# Mutating a minibinder against a Frankia DUF6457 protein

The binder covers a mostly helical face of the DUF6457 domain-containing protein from Frankia, where aliphatic side chains and small glycines and alanines are bordered by arginines and a loop. The minibinder has 67 residues in two helices.

Target sequence: MTMTSAHTPPPGDSPPPGGGGDVLDRWLAQVGAELGLEMTGVDVAAILDLTRDVAHGVARPAAPLTAFLVGLAAGRDAAVGGTDTVAAVRAVTAAVHGLLDRRAVLDRRADETAQPIRPGPASSR

Starting binder: MSDDDILIISLAIFLITFAATKIIYKYLNDDDDDDDDDDKKKIKIAIKALKLALKLLKKSLKLFDDD

Backbone model:
Amino acid sequence: MTMTSAHTPPPGDSPPPGGGGDVLDRWLAQVGAELGLEMTGVDVAAILDLTRDVAHGVARPAAPLTAFLVGLAAGRDAAVGGTDTVAAVRAVTAAVHGLLDRRAVLDRRADETAQPIRPGPASSR
Amino acid sequence: MSDDDILIISLAIFLITFAATKIIYKYLNDDDDDDDDDDKKKIKIAIKALKLALKLLKKSLKLFDDD
């Protein structure tokens, strides 16, 4: 008689082969299942990359602000746009990355022409 | 606030905001008036989560102003 044991989640102390971000992915899946939210379609690495790029390309405080705005946009699109979570998150992150890339190109061309950034910030108090 | 702290709090804000907004927009686009107690509870939870995300955002911006 075979024993029926529906158990054995993967061990929590060893990441699966090929990546270091699996703990976060597994945690988000467990939280989503517990709350009845579909979080497994969120590409955590893509969000971290985006917020890092915003912090460096715009300003450090812009990262949490942008995260809030893209969360609103992706949540709206996933709910009403006929778009699943993966596509909604990809679209909003791609739009912001495109904006950052256009800014970086314009800044690089200005540097190549040896045109300094306008002196805007005074050091005076 | 370290760079890792910025990334972690930004991720948390995104996840909370995404989930709450998805729930809110799903029920806002429903033609039915919400007279089910379960639907009212889901909307209240989503609004509370969105308020939490806004509090996290405000606190993070305040820490940057500490400089």
């Amino acid at each position: 008689m075979t024993m029926t044991s529906a158990h054995t989640p993967p061990p929590g102390d060893s990441p699966p082969p090929g990546g270091g971000g699996d703990v976060l992915d597994r945690w988000l899946a467990q939280v989503g299942a517990e709350l009845g939210l579909e979080m497994t379609g969120v590409d955590v690495a893509a969000i971290l990359d985006l917020t890092r790029d915003v912090a460096h390309g715009v300003a450090r405080p812009a990262a949490p602000l942008t995260a809030f705005l893209v969360g609103l946009a992706a949540g709206r699109d996933a709910a009403v746009g006929g778009t699943d979570t993966v596509a909604a998150v990809r679209a909003v992150t791609a739009a912001v990355h495109g904006l950052l890339d256009r800014r970086a190109v314009l800044d690089r061309r200005a540097d190549e022409t040896a045109q300094p950034i306008r002196p805007g910030p005074a050091s005076s108090r | 606030m370290s760079d890792d702290d910025i990334l972690i709090i930004s991720l948390a804000i995104f996840l909370i905001t995404f989930a709450a907004t998805k729930i809110i927009y799903k029920y806002l686009n429903d033609d039915d008036d919400d007279d089910d107690d379960d639907d009212k509870k889901k909307i209240k939870i989503a609004i509370k989560a969105l308020k939490l995300a806004l509090k996290l955002l405000k606190k993070s911006l305040k820490l940057f102003d500490d400089d």

All structures and binding verdicts here come from prediction, with nothing measured. Each design is compared with the reference, the best design so far, and its mutations are kept only if it takes over that role. Mutations are always in the binder, and target residues are labelled as such.

## 1. F14Y, K26L

In the first helix, F14 lies among target V42, I47, A67, V70, G71, A74 and V89, while K26 touches target A79. The prediction is essentially unchanged. Y14 loses target A74 and V89 but keeps the rest, and L26 still meets target A79. The site seems to tolerate another aromatic ring.

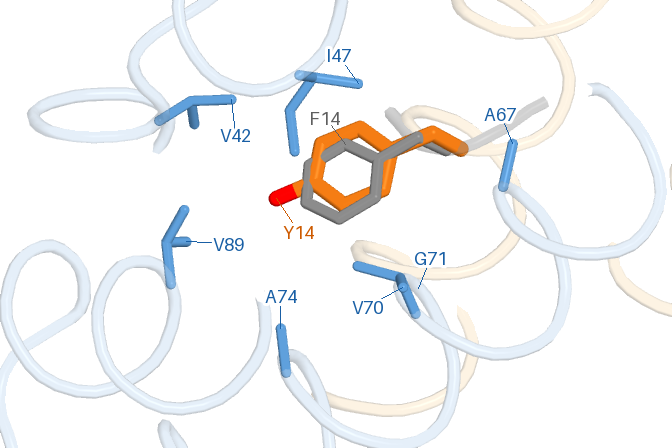
F14Y beside target I47, A67 and V70, with the old side chain gray, the new one orange and target residues blue. Dashes in these pictures mark polar contacts in a single prediction; a bond that most other predictions lack is treated as absent in the text.

## 2. S2K, S10N, I13V, L15V

S2 grazes target R60 and S10 touches target T51. I13 meets target P64, A67 and F68, and L15 meets target L28 and V42. The design underperforms in silico. N10 adds target P64, but V13 loses it, V15 loses target V42, and binder M1, K2 and I6 let go of target R60. The shorter valines may leave hydrophobic surface uncovered.

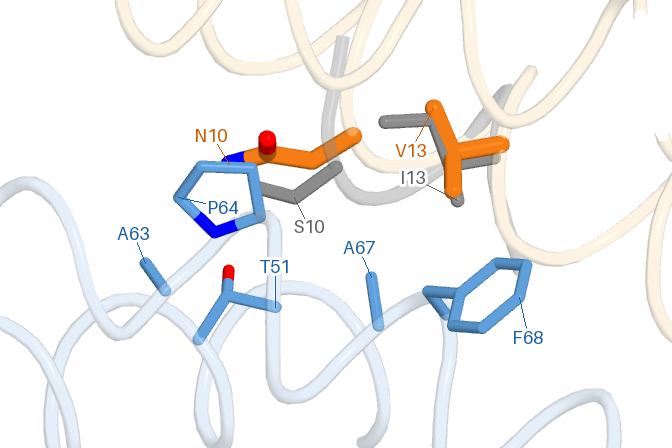
S10N and I13V near target T51, P64 and F68.

## 3. T17P, Y25L, K26Y, L61A

T17 rests against target F68, G71 and L72, Y25 against target R76 and V80, K26 against target A79, and L61 against target P61. The result is a large predicted loss, with no reliable placement of the binder. Proline cannot donate a backbone hydrogen bond, so P17 plausibly disrupts the main binding helix.

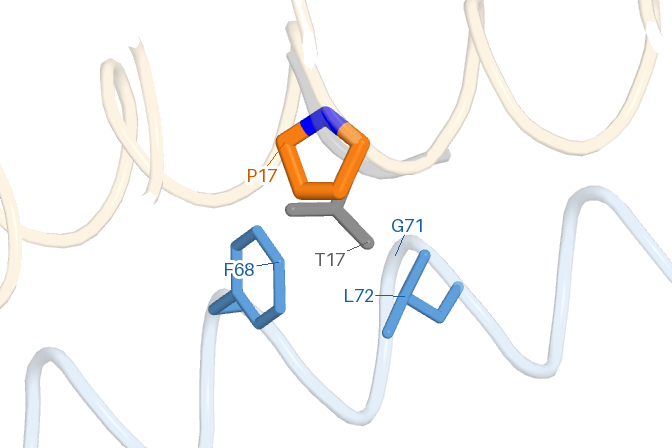
T17P with target F68, G71 and L72.

## 4. L7E, A19K, Y25F, L52F

L7 touches target T51 and R52, A19 target L37, and Y25 target R76 and V80. L52, in the second helix, has no stable partner. This design comes out ahead in the prediction and becomes the reference.

E7 forms a salt bridge with target R52. K19 extends along target L37, E38 and M39, hydrogen bonding to the backbone of target E38 and T40. F25 retains target R76, while F52 and the unchanged I16 reach target L35. Pairing charges and engaging the loop both look useful, though no mutation can be credited alone.

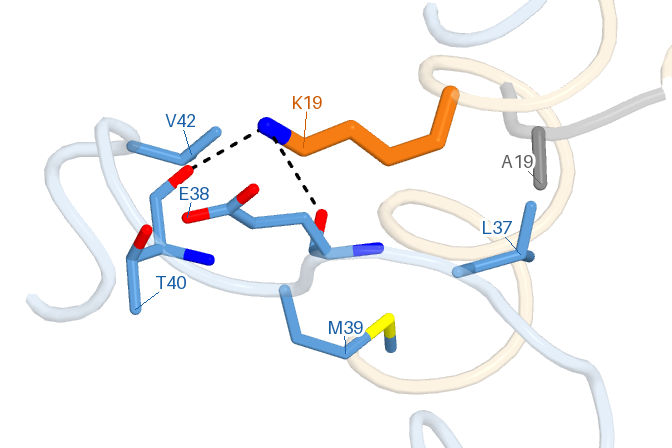
A19K along the target loop from L37 to V42.

## 5. A49L, F64E

A49 touches target L37, and F64 lies against target R60 and P61. The design ties with the reference in silico. L49 has no lasting contact, while E64 gives up target P61 and forms a salt bridge with target R60. The gains and losses may cancel.

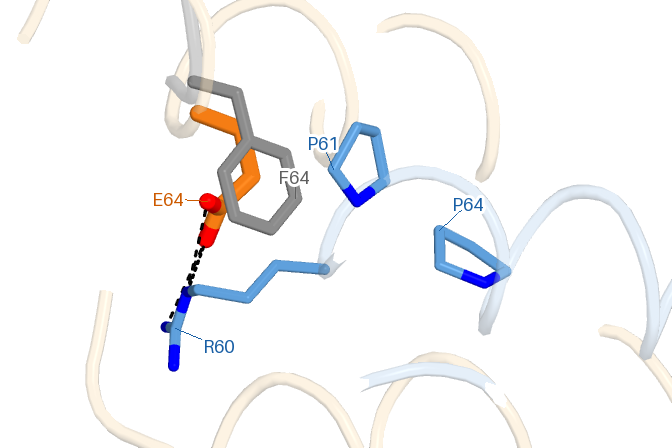
F64E near target R60, P61 and P64.

## 6. D3E, I13F, F14L, L57I

D3 forms a salt bridge with target R60, and I13 touches target A67 and F68. F14 contacts target I47, A67, V70, G71 and V89, and L57 covers target P64, L65 and F68. The design comes out far behind in the prediction.

E3 trades the bridge for a hydrogen bond to target H56. F13 shifts from target A67 to P64, L14 loses target G71 and V89, and I57 loses target P64. Extra bulk at 13 and less reach at 14 probably spoil the central fit.

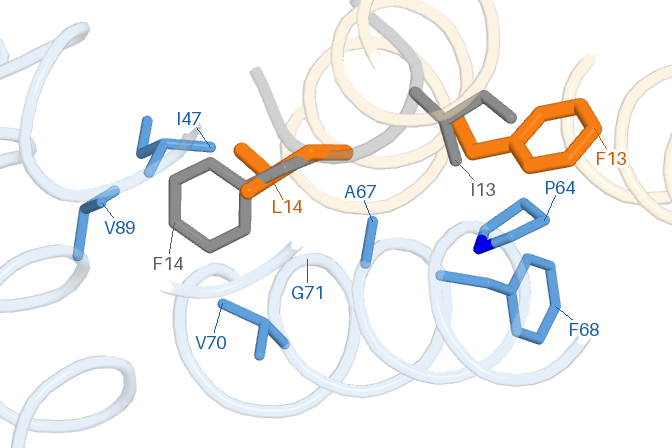
F14L and I13F among target I47, A67, F68 and V70.

## 7. E7A, L11F, F52R, F64Q

E7 pairs with target R52, and L11 sits among target L24, L28, V44, I47 and L48. F52 touches target L35, and F64 target R60 and P61. Together the mutations give a predicted loss.

A7 cannot form the salt bridge, and binder R52 moves to target W27. F11 shifts toward target M39 and V42, while Q64 keeps its partners. The missing bridge and the uncovered target L35 are plausible causes.

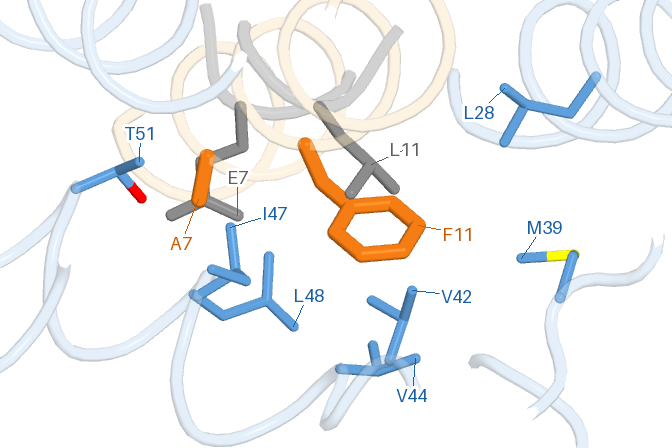
L11F and E7A near target V44, I47, L48 and T51.

## 8. F18H, K22Y, F25W, K26E

F18 spans target V42, G71, A74, G75, A78, T85 and V89. K22 lies along target G75, A78 and A79 and hydrogen bonds to target T85. F25 meets target R76, and K26 grazes target A79. Predicted binding holds level.

H18 covers less surface and Y22 lacks the hydrogen bond, while W25 adds target V80. This end of the helix appears forgiving.

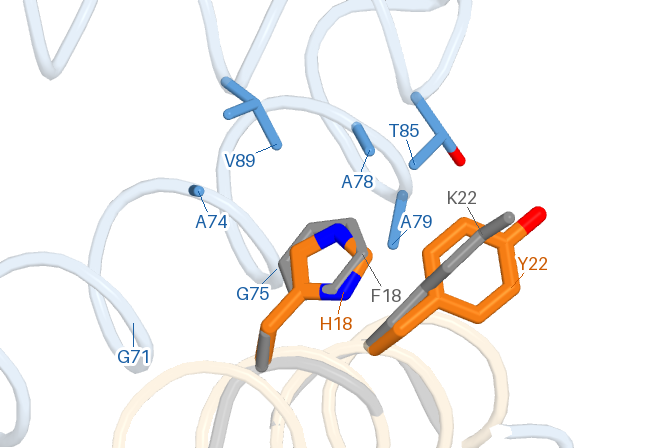
F18H and K22Y over target G75, A78 and T85.

## 9. D3Y, F64E

D3 and F64 both engage target R60, and F64 also touches target P61. There is no clear predicted change. Y3 moves to target L48, and E64 this time has no persistent partner. Binder D4 takes over the bridge to target R60, which may compensate.

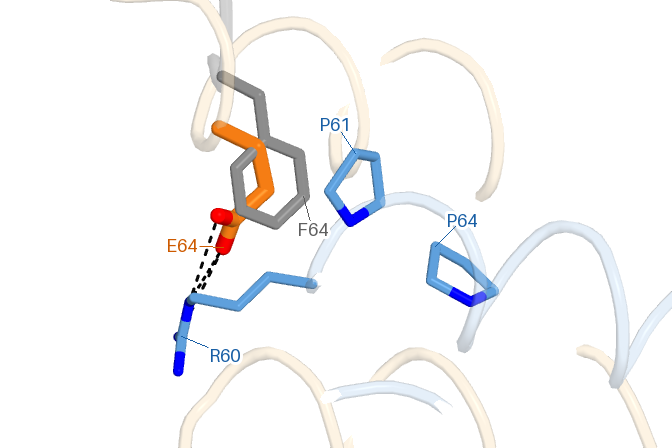
F64E with target R60, P61 and P64.

## 10. S10W, I13Y, T21H, N29M

S10 touches target T51, I13 target A67 and F68, and T21 target L72 and G75. N29 brushes target V80. The design underperforms badly in silico.

W10 adds target A63 and P64, Y13 loses target A67, H21 shifts toward target F68, and M29 meets target V80. Binder M1 and I6 lose target R60, and L57 loses target F68. Large rings may prop the helix out of place, echoing F13 in design 6.

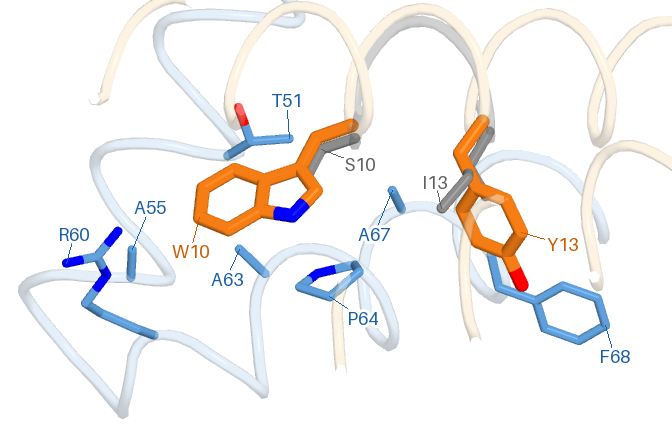
S10W and I13Y near target T51, P64 and F68.

## 11. A12P, K19L

A12 grazes target W27, while K19 runs along the target loop, bonding to the backbone of E38 and T40. The pair comes out behind in the prediction. L19 keeps target L37 and M39, but its side chain cannot hydrogen bond. P12 makes no stable contact and may distort the helix, since I16 loses target V31 and L35. Either mutation could be responsible.

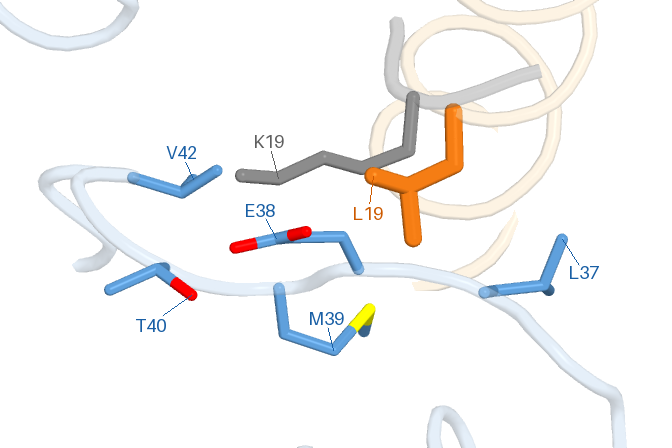
K19L beside target L37, E38, M39 and T40.

## 12. M1P, L61I

M1 hydrogen bonds through its backbone to target R60, and L61 only skims target P61. The prediction hardly moves. Binder P1 preserves the bond, and I61 has no consistent contact. Proline is probably harmless here because it sits outside the helix.

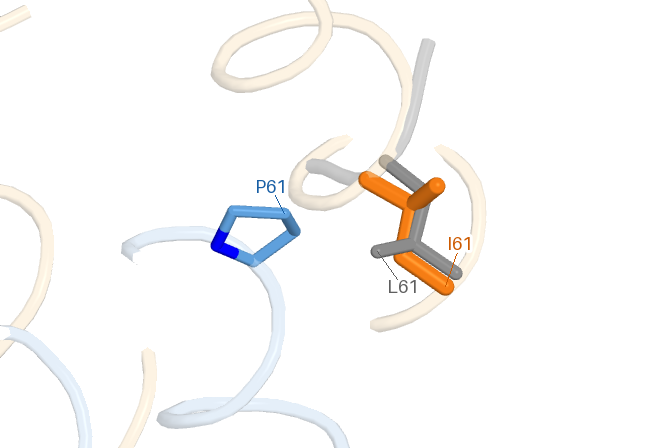
L61I near target P61.

## 13. F18Q, N29K

F18 covers the patch from target V42 to T85 and V89, and N29 brushes target V80. The design draws level with the reference in silico. Q18 keeps only target G71, A74 and G75, and K29 rests against target V80. As in design 8, the broad coverage of F18 seems dispensable.

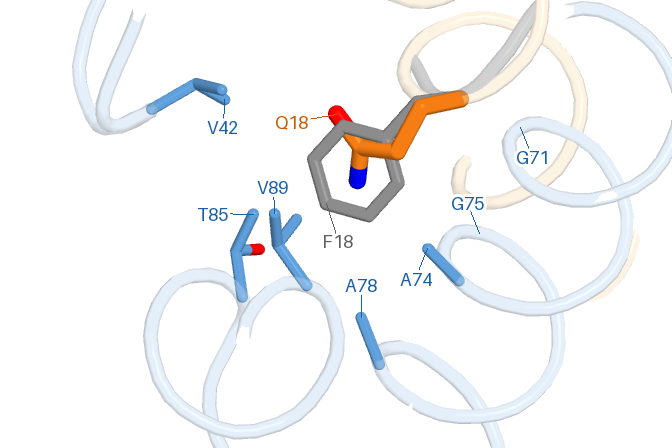
F18Q over target G71, A74 and G75.

## 14. D3E, F14K, L15A, L57Y

D3 pairs with target R60, and F14 occupies the site around target I47 and V70. L15 touches target L28, M39 and V42, and L57 target P64, L65 and F68. A large predicted loss follows, and the binder's position becomes uncertain. Burying a charge at 14 while trimming its hydrophobic neighbor is a likely cause, although D3E and a mutation at 57 also accompany the loss in design 6.

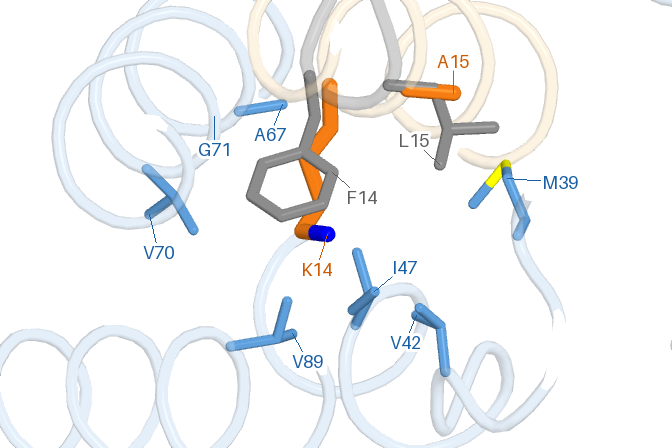
F14K and L15A near target M39, V42, I47 and V70.

## 15. E7P, I8P, S10D, T21R

E7 pairs with target R52, I8 touches target L24, S10 target T51, and T21 target L72 and G75. In the prediction this design falls far behind and yields no trustworthy complex. Consecutive prolines probably break the helix, obscuring any effect of D10 or R21.

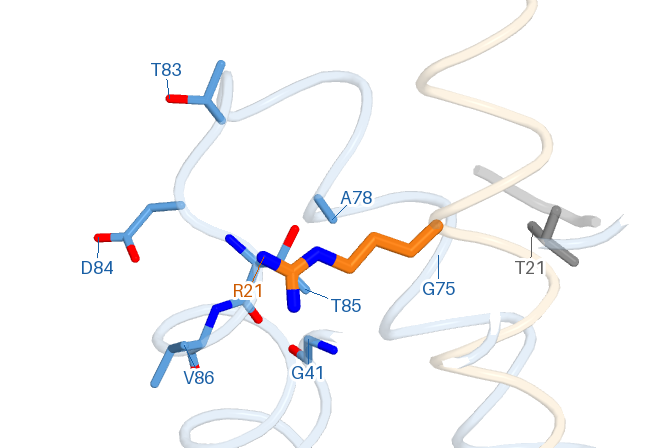
T21R overlaid on the reference's pose, near target G75, A78 and T85.

## 16. E7W, I16F

E7 holds the salt bridge to target R52, and I16 touches target V31 and L35. The mutations bring a predicted loss. W7 lies against target T51, R52 and A55, and F16 adds target L37, while binder F52 loses target L35. As in design 7, both the bridge and that contact disappear, and the added bulk apparently fails to replace them.

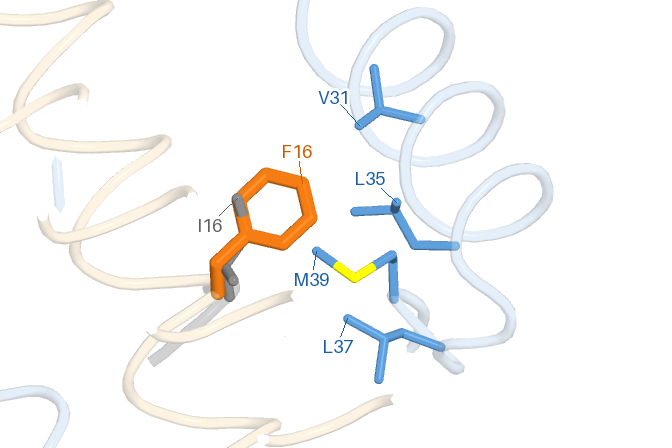
I16F beside target V31, L35 and L37.

## 17. T21N, K41R

T21 touches target L72 and G75, while K41 in the second helix has no stable partner. This design outperforms the reference in silico and replaces it.

N21 keeps target L72 and hydrogen bonds to its backbone, while R41 makes no steady contact. Binder F14 also reaches target V92, and A53 regains target F68. The amide's hydrogen bond is the likelier explanation, but the mutations are not tested separately.

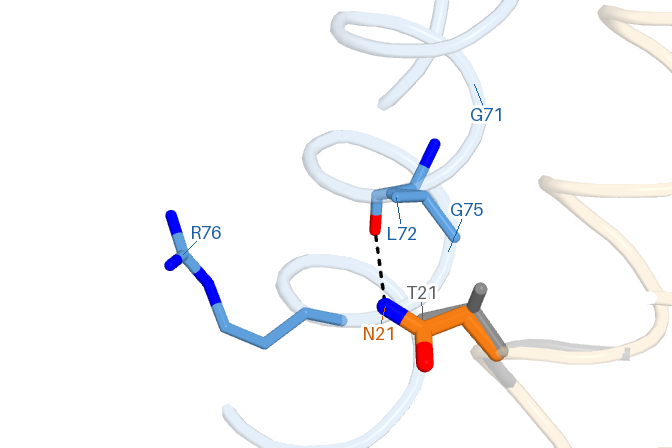
T21N beside target G71, L72, G75 and R76.

## 18. I8V, L11F, T17L, F64V

I8 touches target L24, and L11 sits among target L24, L28, V44, I47 and L48. T17 meets target F68, G71 and L72, and F64 target R60, P61 and P64. The prediction shows neither gain nor loss.

V8 barely reaches the target, F11 swaps target L24 for V42, L17 keeps its partners, and V64 retains only target P61. Phenylalanine evidently can fit at 11, suggesting that design 7 suffers from its other mutations.

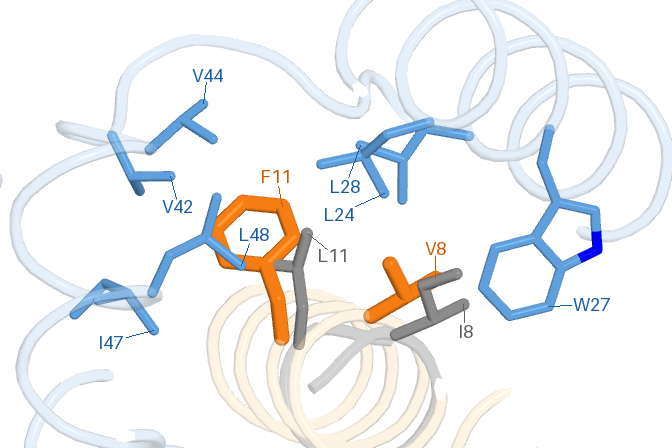
L11F and I8V near target L24, L28 and I47.

## The resulting binder

Design 17 is the best overall, a predicted gain over the start with a confidently modelled interface. It carries L7E, A19K, T21N, Y25F, K41R and L52F.

Final sequence: MSDDDIEIISLAIFLITFKANKIIFKYLNDDDDDDDDDDKRKIKIAIKALKFALKLLKKSLKLFDDD

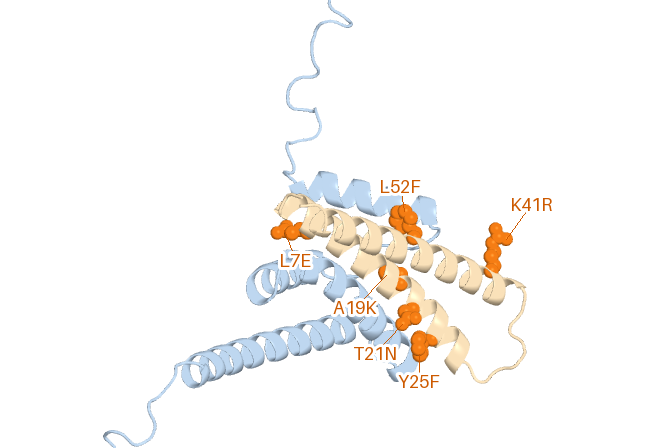
The final complex, with the target pale blue, the binder pale orange and the mutated side chains as orange spheres.

## What this target wants

The predictions favor an unbroken first helix with a hydrophobic center: leucine or phenylalanine at 11, an aromatic ring at 14, and aliphatic side chains at 13, 15 and 16. The second helix supports it with F52 against target L35 and L57 against target P64, L65 and F68.

Around that center, they favor polar residues with specific partners: glutamate at 7 for target R52, lysine at 19 for the target loop's backbone, and asparagine at 21 for the backbone of target L72. An aspartate near the N terminus can pair with target R60. Positions 18, 22, 25, 26 and 64 accept varied side chains.

The predictions disfavor prolines within the first helix, large rings at 10 and 13, a charge at 14, and smaller side chains at 14 and 15. Because every design combines mutations, these preferences remain inferences.